Scientist: What is the target, and where does the binder sit?

Colleague: It is a DUF4160 domain-containing protein from Paracoccaceae, possibly just one domain of it. The site centres on its N-terminal strand and a helical stretch further along the chain.

Scientist: The target sequence is: MEVLGIDMTREAYRVSTPVQGVDVLGYVPEGLVMEMLGLNRRPGHGEVYAWLEKHLTAVEAAMTKRYTGGVPKSPFDRITLAEEA

The starting binder, a nanobody, is: QVQLVESGGGLVQPGGSLRLSCAASGFAISENLMSWVRQAPGEGFEWVSSIFGRITIHDGDSAKGRFTTSRDDAKNTLYLQMSNLQPEDTGVYYCATMSDFGPYFSFSSWGQGTQVTVSS

Structure prediction before any mutation:
Amino acid sequence: MEVLGIDMTREAYRVSTPVQGVDVLGYVPEGLVMEMLGLNRRPGHGEVYAWLEKHLTAVEAAMTKRYTGGVPKSPFDRITLAEEA
Amino acid sequence: QVQLVESGGGLVQPGGSLRLSCAASGFAISENLMSWVRQAPGEGFEWVSSIFGRITIHDGDSAKGRFTTSRDDAKNTLYLQMSNLQPEDTGVYYCATMSDFGPYFSFSSWGQGTQVTVSS
Repeated sequence: MEVLGIDMTREAYRVSTPVQGVDVLGYVPEGLVMEMLGLNRRPGHGEVYAWLEKHLTAVEAAMTKRYTGGVPKSPFDRITLAEEA
Repeated sequence: QVQLVESGGGLVQPGGSLRLSCAASGFAISENLMSWVRQAPGEGFEWVSSIFGRITIHDGDSAKGRFTTSRDDAKNTLYLQMSNLQPEDTGVYYCATMSDFGPYFSFSSWGQGTQVTVSS
């Protein structure tokens, strides 16, 4: 998985992972990470990277589910894909 | 002792490719946040990319699609594959280990750097 920076307007980390040979772009909300870590503040970049590593299989499964037209299980249903132009 | 040794730099034409290597000793790169950082002549340091576990981190706009960061845990070596190089990519490339996951990056060890020159 590649982390491509933060989208400040969406308050989400931009991520990319290959799905069926295509690089799929998605958003991981800061709010999802914050709530799962039990924080009362915004997570730092390192905290997000550690969270992503810990939950990588679930995040990639959620992106794959979205890519194939399904809805991931909560709370990973908060992960969305970037719209194709 | 912690040691990082960069290699693989050189002179290339615009559009060319290079693969940089960083041989690490004294610690396991697989257990650390590892970064590539560059410095153009007369400029400050610019973060290029990082890797932590299975996560690669980079600025999607400045080096998008041209640079790939990887590592070989058996060789304890970090790699930067650079393609379609442009004159603005010229500089000294360093690998660094990062020990802080807070809101600011903090480098604890640096290599000596390897020179990359893209001549127009």

Colleague: Numbering is sequential along each chain, with no antibody scheme. The structures and every effect on binding come from computation, not experiment.

Scientist: The binder's I57, in CDR2, rests against the target's V3 and Y49. Is binding lost with I57->L?

Colleague: Yes, predicted binding declines, so I57 stays. The mutant has no reliable pose. Leucine is equally hydrophobic but branches further from the backbone, so shape probably matters here.

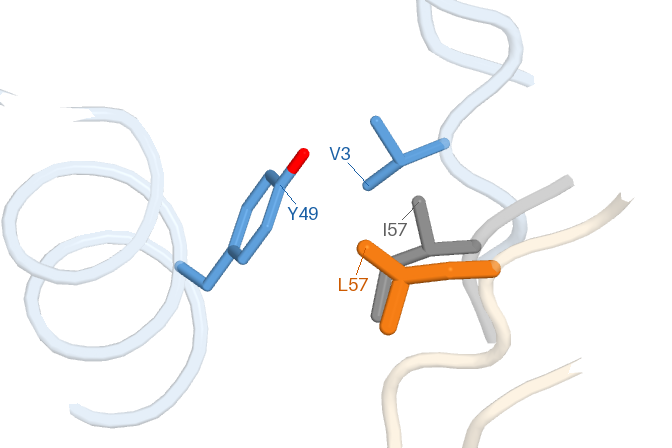
I57->L beside the target's V3 and Y49, with the old side chain gray, the new one orange and target residues blue. Only one of the repeated predictions is pictured each time, with dashes for its possible hydrogen bonds; the text counts only contacts that most of the models share.

Scientist: In CDR3, F101 lies against the target's G46. Would F101->Y disrupt binding?

Colleague: No, modelled binding looks undisturbed, and the running best is unchanged. Tyrosine keeps that contact, and its hydroxyl seems to add nothing.

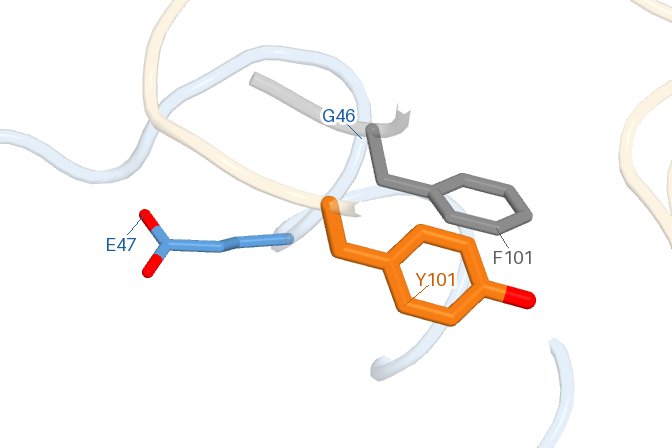
F101->Y with the target's G46 and E47.

Scientist: G53 in CDR2 only grazes the target's E53. Could you help me understand how G53->S affects recognition?

Colleague: Predicted recognition suffers badly, and the swap is dropped. No convincing pose emerges. Perhaps the loop needs glycine's backbone freedom, or has no room for a side chain.

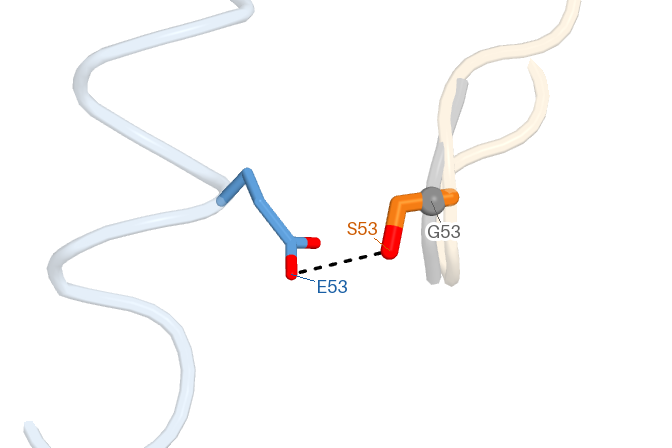
G53->S near the target's E53.

Scientist: R54 in CDR2 forms a salt bridge and hydrogen bonds with the target's E53, touches L56, and bonds backbone to backbone with M1. Is the R54->I mutant worse than the running best?

Colleague: Yes, it is predicted to be far worse, so R54 stays. The pose becomes uncertain. Isoleucine offers neither charge nor side-chain hydrogen bonds, which probably costs the hold on that glutamate.

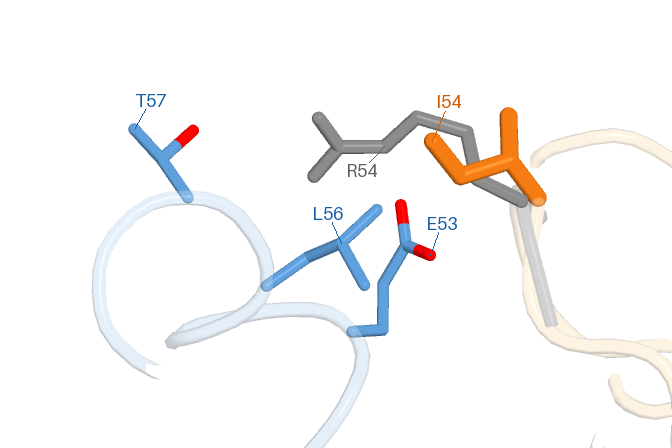
R54->I with the target's E53, L56 and T57.

Scientist: H58 in CDR2 hydrogen-bonds to the target's E2, leans on E2 and L4, and makes a backbone bond with V3. Is binding lost with H58->V?

Colleague: No, it's preserved in the prediction, though with no gain the histidine stays. Valine keeps only the backbone bond to V3, suggesting that the main chain matters most here.

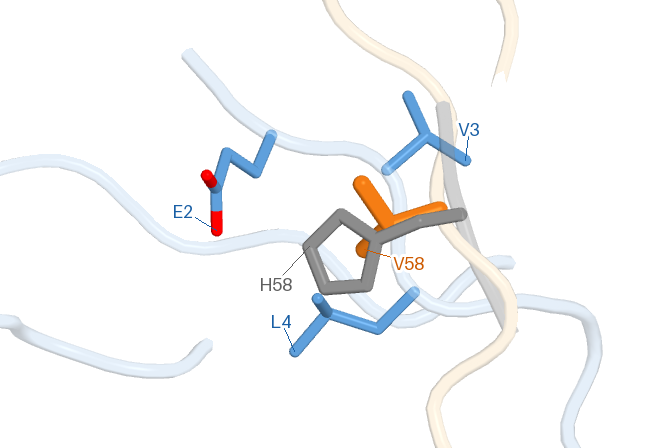
H58->V with the target's E2, V3 and L4.

Scientist: I55 in CDR2 nestles among the target's M1, L52, E53 and L56. Would I55->L disrupt binding?

Colleague: No, it enhances predicted binding, and this mutant becomes the running best. Leucine keeps M1, L52 and E53, and trades L56 for V3 and Y49. Its shape appears to fit better into the largely hydrophobic space between strand and helix.

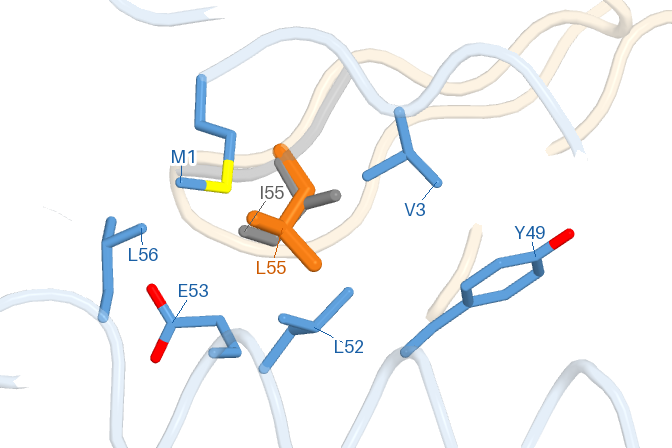
I55->L among the target's M1, V3, Y49, L52, E53 and L56.

Scientist: The binder's F101 now touches the target's G46, E47 and A50. How does F101->Y affect recognition in this background?

Colleague: Modelled recognition looks essentially the same, and the swap isn't kept. Tyrosine makes no lasting target contact, so the ring's packing here may contribute little.

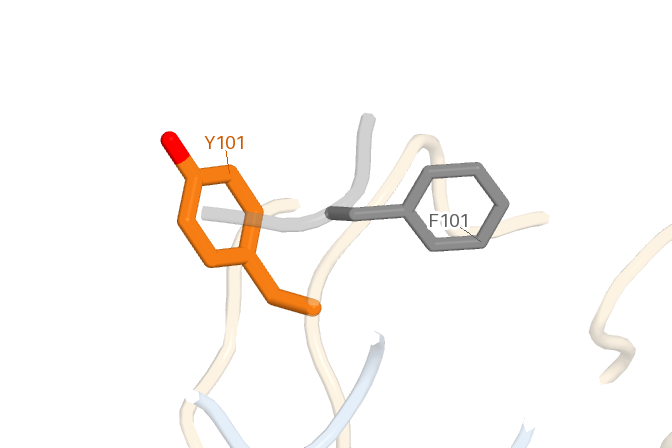
F101->Y, with the old binder superimposed on the new pose and no target residue close enough to draw.

Scientist: The binder's L55 contacts the target's M1, V3, Y49, L52 and E53. Is the L55->P mutant worse than the running best?

Colleague: Yes, far worse by prediction, so leucine stays. There is no trustworthy pose. Proline lacks leucine's reach and constrains the backbone, which may upset the neighbouring bonds to the target's strand.

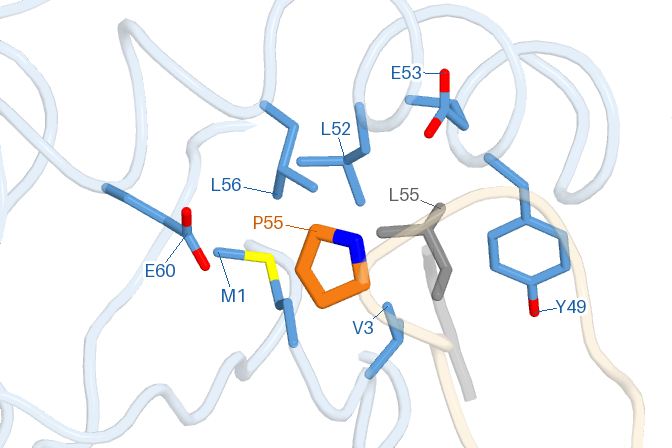
L55->P superimposed on the earlier pose, with the target's M1, V3, Y49, L52, E53, L56 and E60.

Scientist: In CDR1, N32 has no stable target contact and L33 touches the target's Y49, while CDR3's F101 meets G46, E47 and A50. Is binding lost with N32->R, L33->M and F101->L together?

Colleague: No, predicted binding improves, and all three enter the running best. R32 has no stable contact either, M33 keeps Y49, and L101 keeps G46 and A50. Elsewhere, the binder's F52 loses the target's A50, and its F105 loses H45. These contacts don't explain the gain, and no single swap can take the credit.

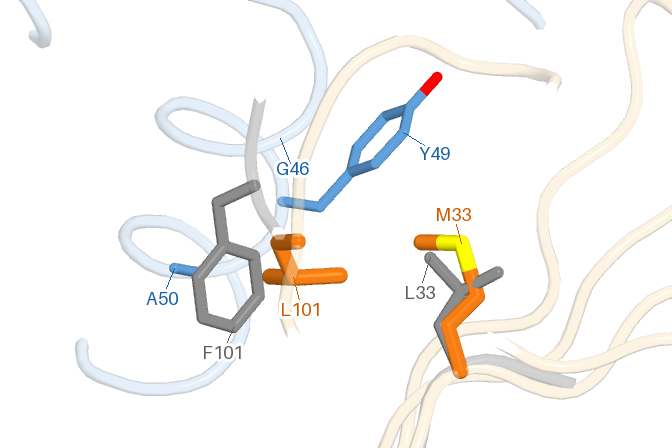
F101->L and L33->M with the target's G46, Y49 and A50, the old binder superimposed on the new pose.

Scientist: M98 in CDR3 makes no consistent contact with the target. Would M98->T disrupt binding?

Colleague: No, it enhances modelled binding and joins the running best. Threonine makes no consistent contact either, but the binder's P103 gains the target's E47, and its F105 gains G46. The smaller residue may help indirectly, by changing how the loop sits.

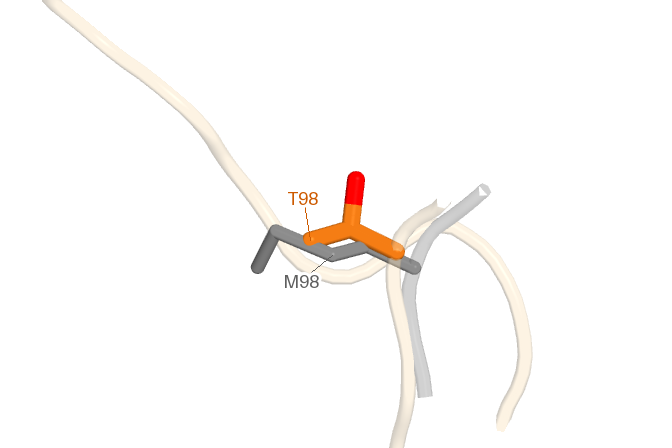
M98->T, with no target residue close enough to draw.

Scientist: The binder's R54 still holds the target's E53 by a salt bridge and hydrogen bonds, and contacts M1 and L56. What does R54->N do to recognition?

Colleague: Predicted recognition suffers, so arginine stays. Asparagine retains its backbone bonds to M1 and E53 and touches L56, but loses the salt bridge and the side-chain bond to E53's backbone. Together with the isoleucine result, that suggests a need for a long, positive side chain.

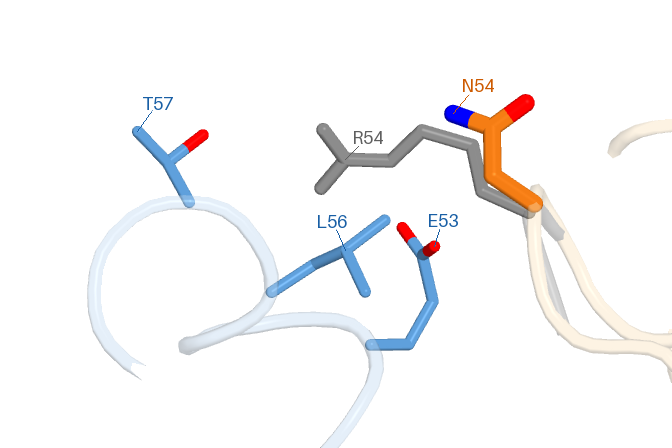
R54->N with the target's E53, L56 and T57.

Scientist: The binder's L55 now touches the target's M1, V3, Y49, L52, E53 and L56. Is the L55->V mutant worse than the running best?

Colleague: Yes, it is computed to be far worse and is set aside. Valine reaches only L52 and E53, although the binder's F52 regains the target's A50. It seems too short to bridge helix and strand.

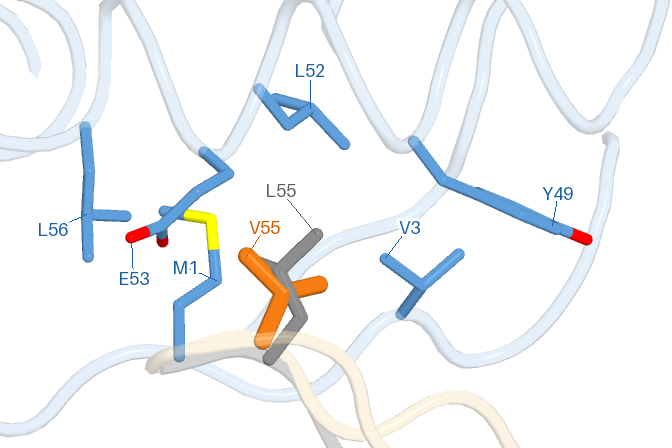
L55->V among the target's M1, V3, Y49, L52, E53 and L56.

Scientist: The binder's G53 skims the target's E53, and L55 fills that same pocket. Its L101 touches the target's G46 and bonds through the backbone to E47. Is binding lost with G53->N, L55->N and L101->Y?

Colleague: Yes, predicted binding declines sharply, and none is kept. The mutant finds no dependable pose. Losing glycine and putting a polar group in a hydrophobic pocket are both plausible causes, but their effects can't be separated.

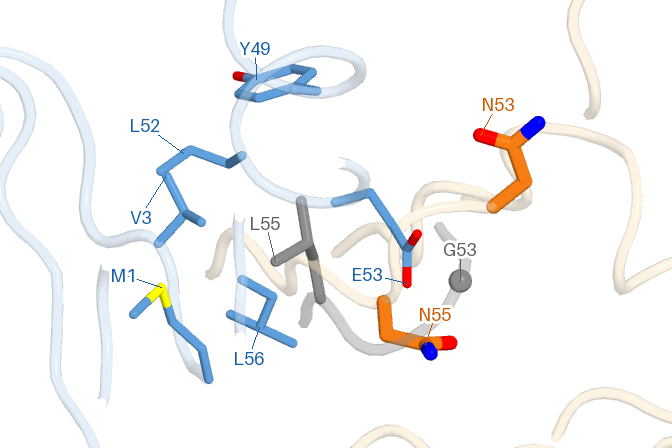
L55->N and G53->N superimposed on the earlier pose, with the target's M1, V3, Y49, L52, E53 and L56.

Scientist: F105 in CDR3 covers the target's H45, G46 and Y49. Would F105->R disrupt binding?

Colleague: Yes, modelled binding weakens, so F105 stays. Arginine makes no steady contact, and the binder's P103 loses the target's E47. A flat, nonpolar ring probably suits this helix surface better than a flexible, charged chain.

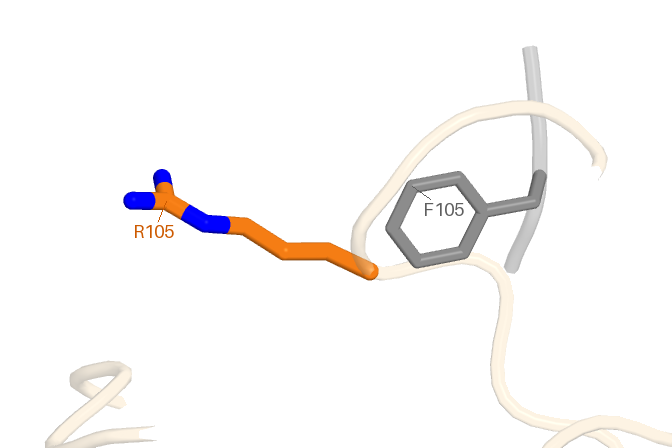
F105->R, with the old binder superimposed on the new pose and no target residue close enough to draw.

Scientist: P103 in CDR3 sits against the target's R41 and E47. How does P103->S affect recognition?

Colleague: Recognition suffers in the prediction, and proline stays. Serine holds neither contact, and the binder's F105 loses the target's G46. Proline may both supply packing and stiffen the loop.

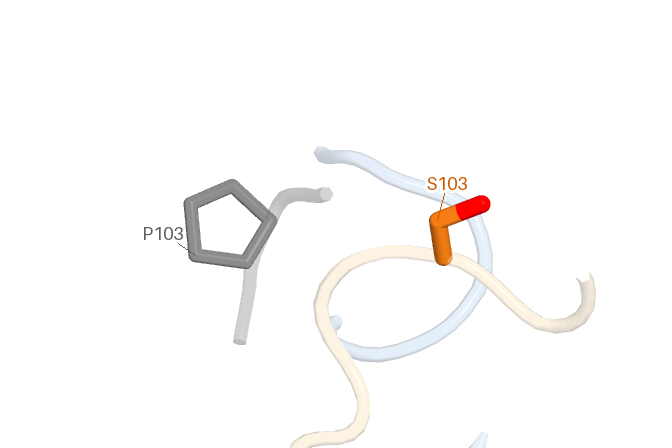
P103->S, with the old binder superimposed on the new pose and no target residue close enough to draw.

Scientist: In CDR3, L101 contacts the target's G46 and E47, G102 brushes both, and F105 meets H45, G46 and Y49. Is the mutant with L101->P, G102->N and F105->S worse than the running best?

Colleague: Yes, it is predicted to be worse and isn't kept. None of the new residues holds a contact. The binder's P103 loses the target's E47, while its Y104 picks up H45. The loop probably rearranges, but no one swap can be blamed.

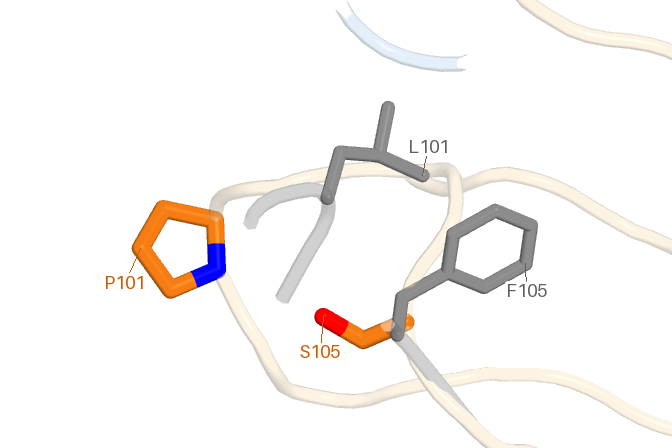
L101->P and F105->S, with the old binder superimposed on the new pose and no target residue close enough to draw.

Scientist: Which design is best overall?

Colleague: The one carrying N32->R, L33->M, I55->L, M98->T and F101->L. It is predicted to bind far better than the start, with a confidently modelled interface.

Its sequence is: QVQLVESGGGLVQPGGSLRLSCAASGFAISERMMSWVRQAPGEGFEWVSSIFGRLTIHDGDSAKGRFTTSRDDAKNTLYLQMSNLQPEDTGVYYCATTSDLGPYFSFSSWGQGTQVTVSS

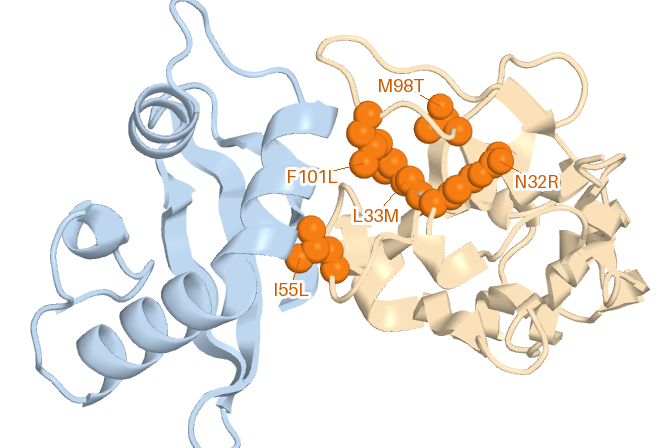
The final complex, with the target pale blue, the binder pale orange and side chains that differ from the start as orange spheres.

Scientist: So what does this target want from a binder?

Colleague: The predictions favor a CDR2 that pairs with the target's M1 and V3 through the backbones of binder residues 54, 56 and 58. They favor glycine at 53, arginine at 54 to meet the target's E53, leucine at 55 between strand and helix, and isoleucine at 57. The binder's M33, F52, I57 and F105 gather around the target's Y49.

In CDR3, they favor proline at 103 and phenylalanine at 105 near the start of the helix, with threonine at 98 as indirect support. Positions 58 and 101 appear more tolerant. The changes they disfavor are adding a side chain at 53, removing the charge at 54, shortening 55, altering the branching at 57, and making 103 or 105 polar.